User: The target is a LysR-family helix-turn-helix regulatory protein from an unclassified Variovorax, and the binder is a nanobody.

Target: MHQMNSMDMNLLAALDALLSTGSVSAAAERMHLSAPAMSHTLARIREALGDSVLVRAGRKLIPTPRAQAMREPLRRLMADALLLM

Starting nanobody: EVQLVESGGGLVQPGGSLRLSCAASGRILILLFAGWYRQAPGKGRELVAGIDGDGSTTGYADSVKGRFTISRDNAKNTLYLQMNSLRPEDTAVYYCAFYLLAEIPDGPLIYKYWGQGTLVTVSS

Here is the predicted structure of the unmutated complex.
Amino acid sequence: MHQMNSMDMNLLAALDALLSTGSVSAAAERMHLSAPAMSHTLARIREALGDSVLVRAGRKLIPTPRAQAMREPLRRLMADALLLM
Amino acid sequence: EVQLVESGGGLVQPGGSLRLSCAASGRILILLFAGWYRQAPGKGRELVAGIDGDGSTTGYADSVKGRFTISRDNAKNTLYLQMNSLRPEDTAVYYCAFYLLAEIPDGPLIYKYWGQGTLVTVSS
């Protein structure tokens, strides 16, 4: 395998997109994935983290408290990873 | 609580080799990106090598490409840096860092942990 570790990096990039947009469809577009593929990715993220990550609040999806708290560490991780690519 | 312990630093002649190790212990759910950083006297800390969670993707700063190799052993939660063809400008305190998922109540789900640093001196 010669592409980036798509599972780790794609999973984390997808998480960042989901938290930034608050929308599965917007995150999917940003990641060049179909909405069903992004929904499956969110399910994988939920299982890995043991957290809902995004919950419905009226018409919007908002981060859980724990998901909100991880945004800064996640952004730093993405920045470090990109510096070497 | 996660703890990182670096080892393998020391004094070496130019052209020599060293292998740094960084062992992580504690309650760890998933290891994510990890890297080696260095800080020379009077300079900022720079990322020199990085590796993804399963070890399949690595990256290097231009100054160390071809000389340094990062690797990890996830069964031991240990990160390695093989440093070959060392030069005096490689002299620095070397730090490992891990991003990881950890179960800490009411805390963020992703944490970054730093080692204490290990000194590498390349001098005749």

Where is the site?

Reply: It is a largely helical, hydrophobic surface. The nanobody's CDR3 loop covers target Leu49, Met70, Pro73 and Leu74, while CDR1 lies against target Leu77. Binder Tyr37, Tyr99 and Lys112 make polar contacts with target Asp80. Numbering is sequential along each chain, not an antibody scheme. All structures and binding effects here are computed, not measured.

User: Does the binder change p.Gly50Asp improve or worsen binding?

Reply: It is predicted to worsen it, so the starting design remains the reference. Gly50, in CDR2, grazes target Leu84, and with aspartate there is no reliable pose. A charge may be unwelcome beside that hydrophobic side chain.

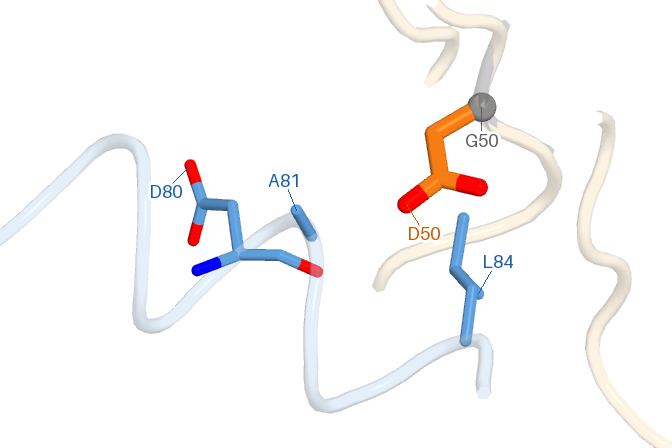
The change p.Gly50Asp is overlaid on the earlier pose, with the old residue gray, the new one orange, and target Asp80, Ala81 and Leu84 blue. Throughout, dashed lines are the polar contacts of just the one model drawn; only those that persist from model to model count as bonds in the text.

User: How does p.Ile110Leu change affinity?

Reply: Predicted affinity stays about the same, and the reference keeps isoleucine. Either side chain at this CDR3 position rests on target Met70, Pro73 and Leu74, suggesting that the patch accepts both branched shapes.

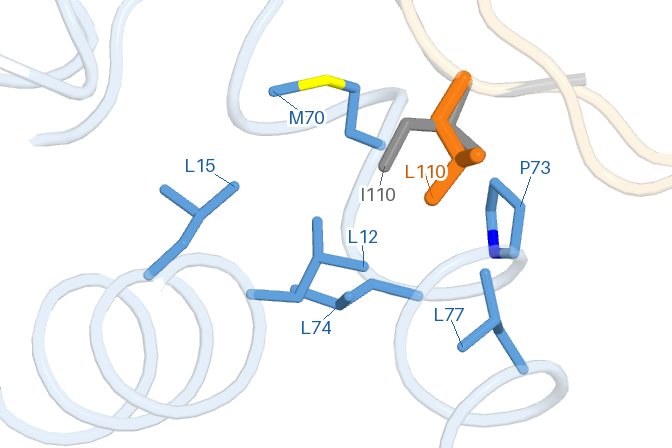
Here p.Ile110Leu appears with target Met70, Pro73, Leu74 and their neighbours.

User: True or false: p.Tyr99Ser changes binding very little.

Reply: False; modelled binding deteriorates. In CDR3, Tyr99 lies against target Arg76 and Leu77, hydrogen-bonding to their backbone and to target Asp80. Serine gives no dependable pose, probably because it lacks the ring and its hydroxyl cannot reach as far.

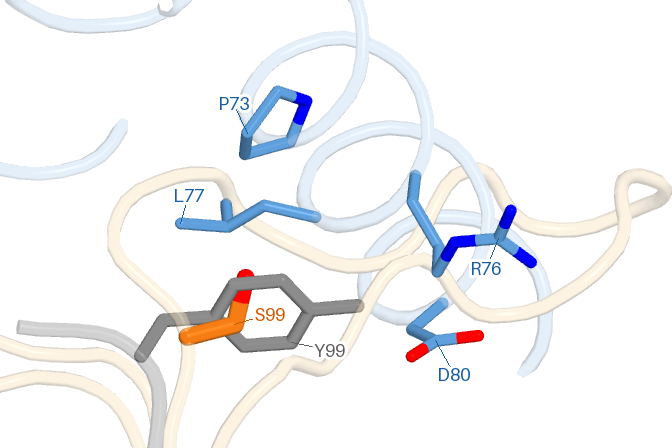
The earlier pose frames p.Tyr99Ser with target Pro73, Arg76, Leu77 and Asp80.

User: Would swapping the reference for the p.Asp54Arg design improve our hit?

Reply: No, it is a predicted setback. Asp54, in CDR2, has no persistent target contact, and the arginine design cannot be placed reliably. The contacts leave this loss unexplained.

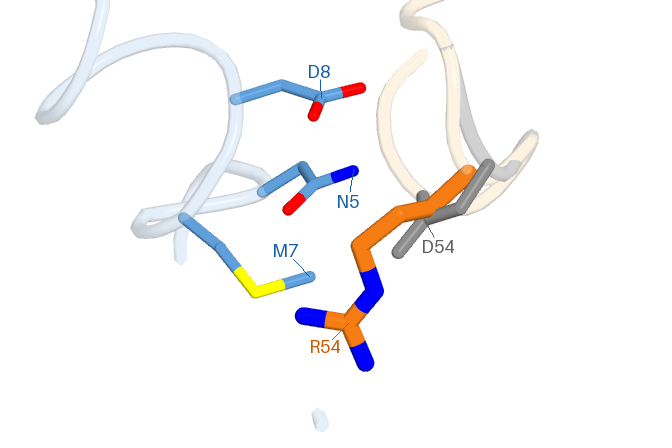
On the earlier pose, p.Asp54Arg is shown with target Asn5, Met7 and Asp8.

User: What happens to binding with p.Leu31Ser?

Reply: It is expected to go up, and this design becomes the reference. Neither residue at this CDR1 position holds a target contact, but the pose shifts. A backbone hydrogen bond to target Arg66 passes from binder Gly107 to Pro108, and binder Phe33 leaves target Leu84. These rearrangements do not clearly explain the gain.

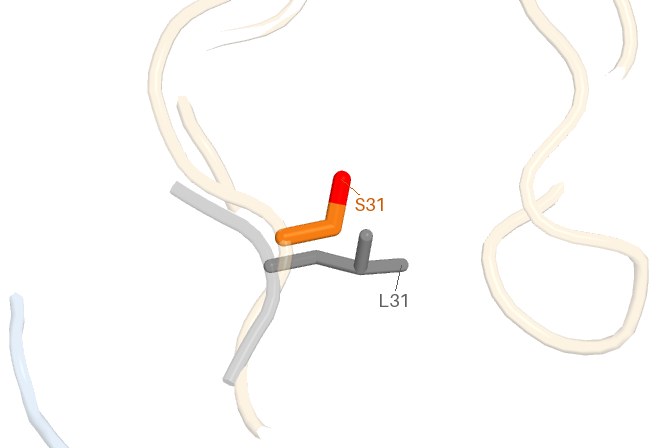
The change p.Leu31Ser has no target residue near enough to draw.

User: Does p.Leu101Ile improve or worsen binding?

Reply: It improves predicted binding and is carried forward. Both isomers touch target Leu49 from CDR3. Nearby, binder Gly107 takes back the bond to target Arg66, and binder Pro108 settles on target Ala69 and Met70. Branching closer to the backbone may help seat the loop.

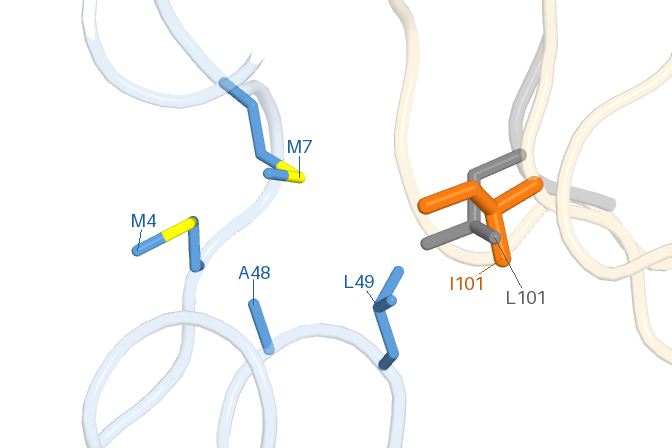
Target Met4, Met7, Ala48 and Leu49 accompany p.Leu101Ile.

User: How do p.Leu29Thr and p.Asp106Tyr together change affinity?

Reply: They are predicted to lower it, so neither is kept. Position 29, in CDR1, has no lasting contact either way, and position 106, in CDR3, still only brushes target Arg66. The contacts offer no explanation, and neither change can be blamed alone.

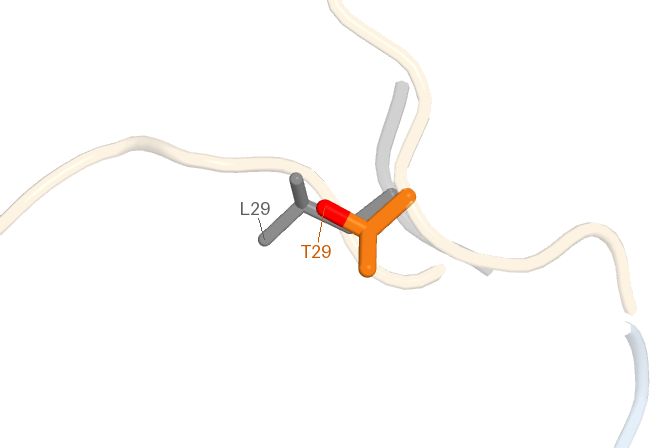
The p.Leu29Thr change is shown, with no target residue in drawing range.

User: True or false: p.Ile30His makes little difference to binding.

Reply: False; computed binding weakens. Ile30, in CDR1, rests on target Ala48. Histidine instead lies against target Met4 and hydrogen-bonds to its backbone, apparently a poor trade for the original nonpolar fit.

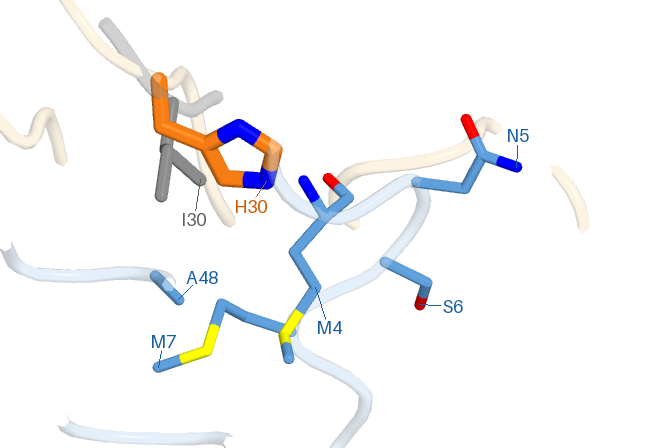
Here p.Ile30His appears with target Met4 through Met7 and Ala48.

User: Would p.Ile30Tyr improve on the reference?

Reply: No, the prediction is a setback, and Ile30 stays. Tyrosine keeps the contact with target Ala48 and adds target Met4. Since both rings fare worse, the position seems to prefer a compact aliphatic side chain.

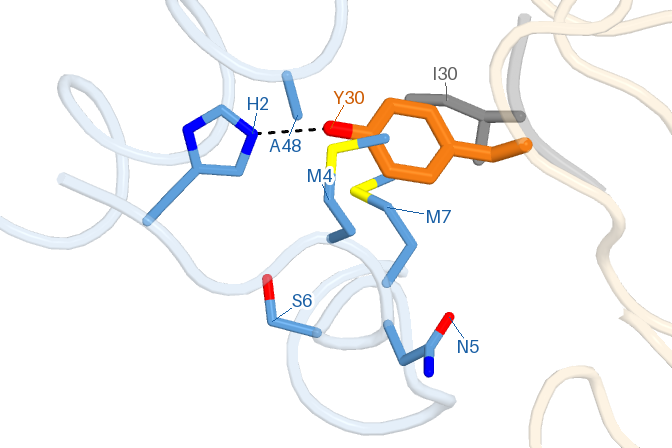
The view of p.Ile30Tyr includes target Met4, Met7 and Ala48.

User: What happens to binding in the p.Phe33Ala design?

Reply: It is predicted to fall sharply. From CDR1, Phe33 spans target Leu77, Asp80, Ala81 and Met85, whereas alanine yields no trustworthy pose. A methyl group presumably cannot cover the stretch of helix that the ring does.

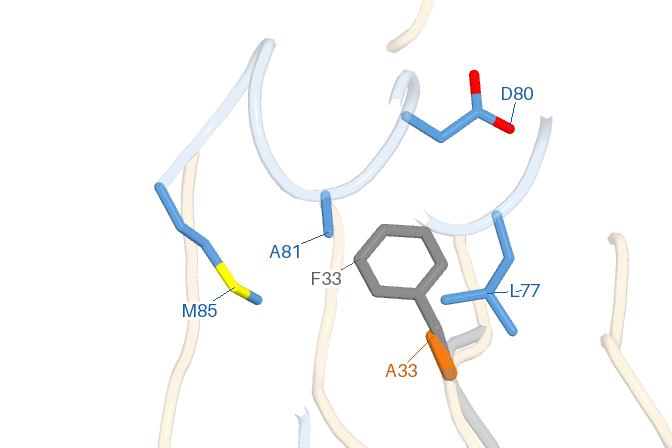
The earlier pose frames p.Phe33Ala with target Leu77, Asp80, Ala81 and Met85.

User: Can you tell me whether p.Gly53Leu improves or worsens binding?

Reply: It greatly worsens modelled binding. Gly53, in CDR2, makes no regular contact, and leucine only skims target Met4 and Met7. That hardly explains so large a loss, though the loop may need glycine's small size or backbone freedom.

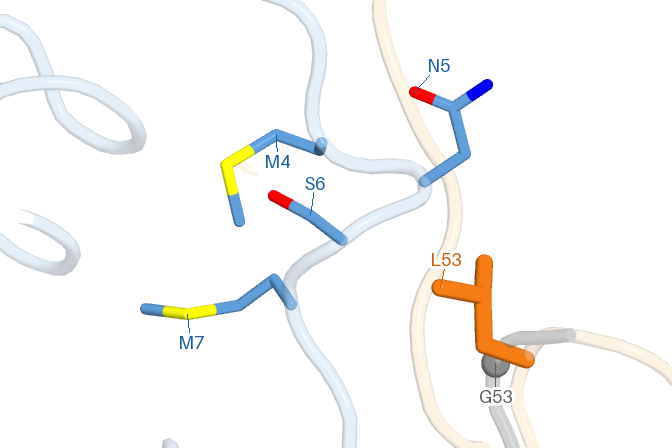
Target Met4, Asn5, Ser6 and Met7 are drawn with p.Gly53Leu.

User: How does p.Ile51Leu affect affinity?

Reply: It lowers expected affinity, leaving the reference unchanged. This CDR2 residue trades a faint contact with target Met85 for one with target Leu84. Binder Ile110 gains target Pro73 while binder Leu109 loses target Ala67, so no clear cause emerges.

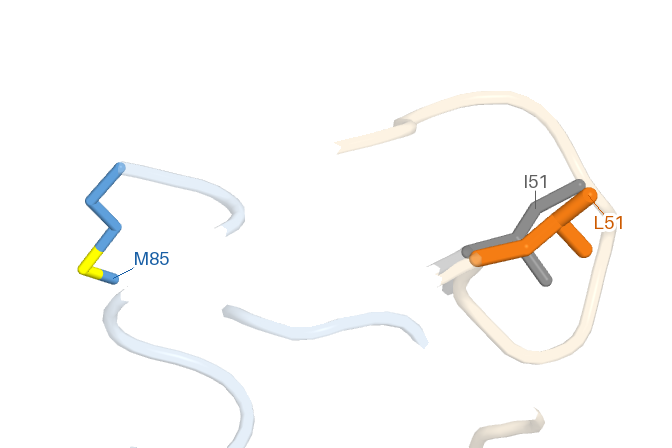
Here p.Ile51Leu is shown beside target Met85.

User: True or false: combining p.Ser56Asn and p.Ile104Gly changes binding very little.

Reply: False; predicted binding improves greatly, and both changes enter the reference. Position 56, in CDR2, has no stable contact before or after, and position 104, in CDR3, gives up a glancing one with target Arg66.

The gains lie elsewhere. Binder Ser31 forms a backbone-to-backbone hydrogen bond with target Met7, binder Leu32 meets target Leu12, and binder Asp52 meets target Asp8. Meanwhile, binder Tyr99 loses its bonds to the target backbone, and binder Ile101 leaves target Leu49. Closer engagement of the target's N-terminal segment may outweigh those losses, but neither change can take the credit alone.

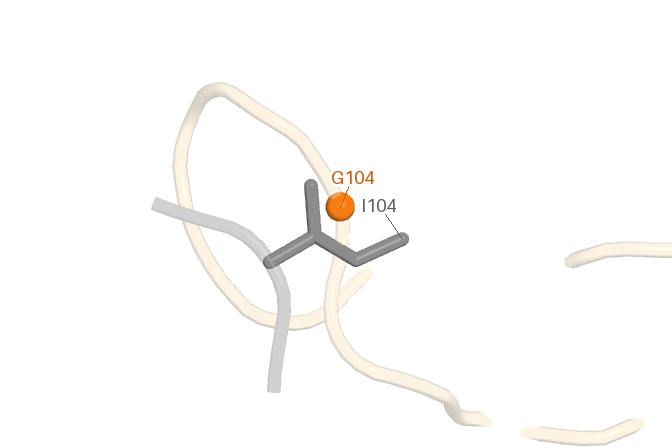
The p.Ile104Gly change has no target residue close enough to show.

User: Would swapping the reference for the p.Ile110Met design help?

Reply: No, it is a computed setback. Methionine keeps target Pro73 and Leu74, but both it and binder Leu109 lose target Met70. Given that leucine is tolerated, a branched side chain may fill this patch better than a flexible, unbranched one.

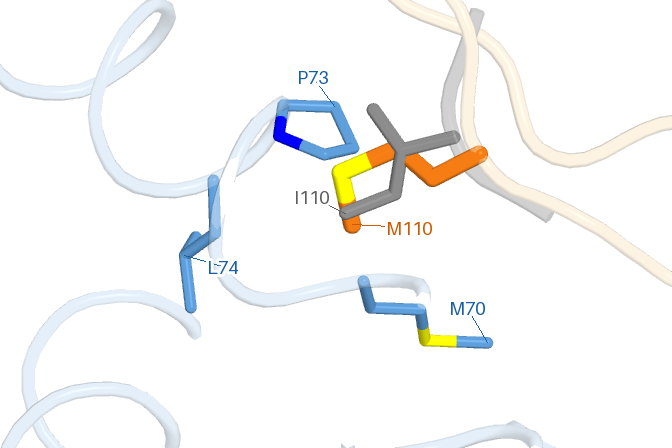
Target Met70, Pro73 and Leu74 accompany p.Ile110Met.

User: What happens to binding with p.Asp106Gly?

Reply: It is expected to stay put, and the reference keeps aspartate. Both residues merely graze target Arg66, suggesting that the opposite charges contribute little here.

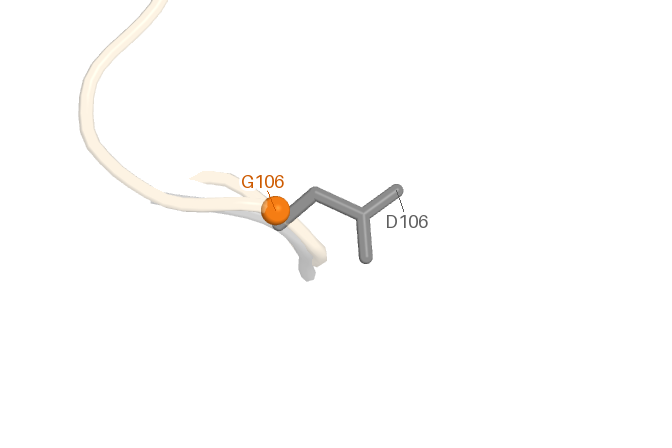
The change p.Asp106Gly appears with no target residue in drawing range.

User: Does p.Ser31Asp improve or worsen binding?

Reply: It makes predicted binding much worse. Ser31 now pairs its backbone with that of target Asn5 and Met7, and aspartate leaves no convincing pose. With serine also preferred over leucine, a small, uncharged residue may best allow this close approach.

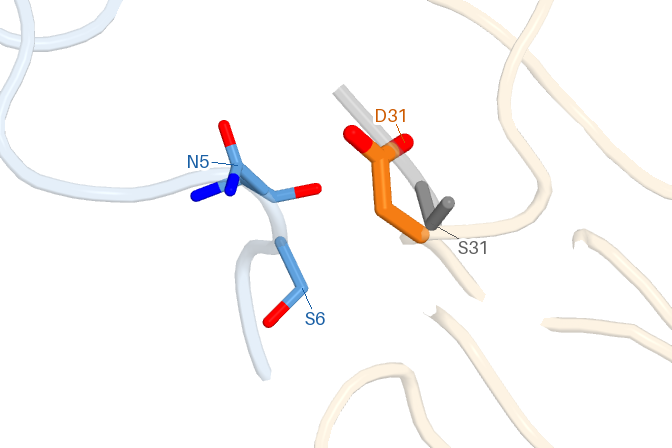
On the earlier pose, p.Ser31Asp is shown with target Asn5 and Ser6.

User: How does p.Gly50Phe change affinity?

Reply: It lowers modelled affinity and is not kept. Where glycine only skims target Leu84, the ring contacts target Met9, Ala81, Leu84 and Met85, and CDR2 gains further contacts with target Met7 through Met9. However, binder Phe33 and Thr57 lose target Met85, and binder Leu109 loses target Met70. As aspartate also fares worse, added bulk here may disturb the surrounding fit.

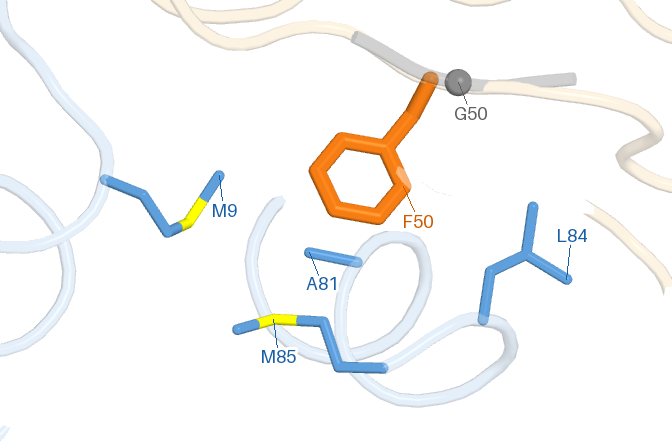
Target Met9, Ala81, Leu84 and Met85 are drawn with p.Gly50Phe.

User: Which design comes out best overall?

Reply: The one carrying p.Leu31Ser, p.Ser56Asn, p.Leu101Ile and p.Ile104Gly. It is predicted to bind far better than the start, with a confidently modelled interface.

Its sequence is: EVQLVESGGGLVQPGGSLRLSCAASGRILISLFAGWYRQAPGKGRELVAGIDGDGNTTGYADSVKGRFTISRDNAKNTLYLQMNSLRPEDTAVYYCAFYLIAEGPDGPLIYKYWGQGTLVTVSS

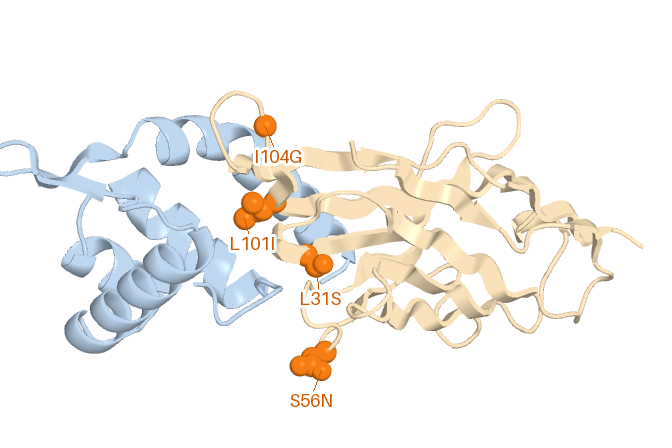
The whole final complex shows the target in pale blue and the binder in pale orange, with side chains that differ from the start as orange spheres.

User: What does this target want from a binder?

Reply: The predictions favor hydrophobic cover for its helices, with polar partners for target Asp80. Binder Phe33 and Tyr99 supply aromatic rings against target Leu77, and shrinking either is costly. Binder Tyr37 and Tyr99 hydrogen-bond to target Asp80 and binder Lys112 forms a salt bridge with it, although positions 37 and 112 are untested. Binder position 110 suits isoleucine or leucine against target Met70, Pro73 and Leu74.

At the target's N-terminal loop, they favor aliphatic Ile30 and small, neutral Ser31 on the binder, the latter pairing backbone to backbone. In CDR2, they favor keeping Gly50, Ile51, Gly53 and Asp54, even though the last sits near the like charge of target Asp8.

On the binder, they argue against rings at position 30, aspartate at 31, bulk at 50 or 53, and methionine at 110. Extra contacts alone do not ensure better predicted binding, while changes at residues with little or no target contact can improve it, possibly by altering how the loops sit.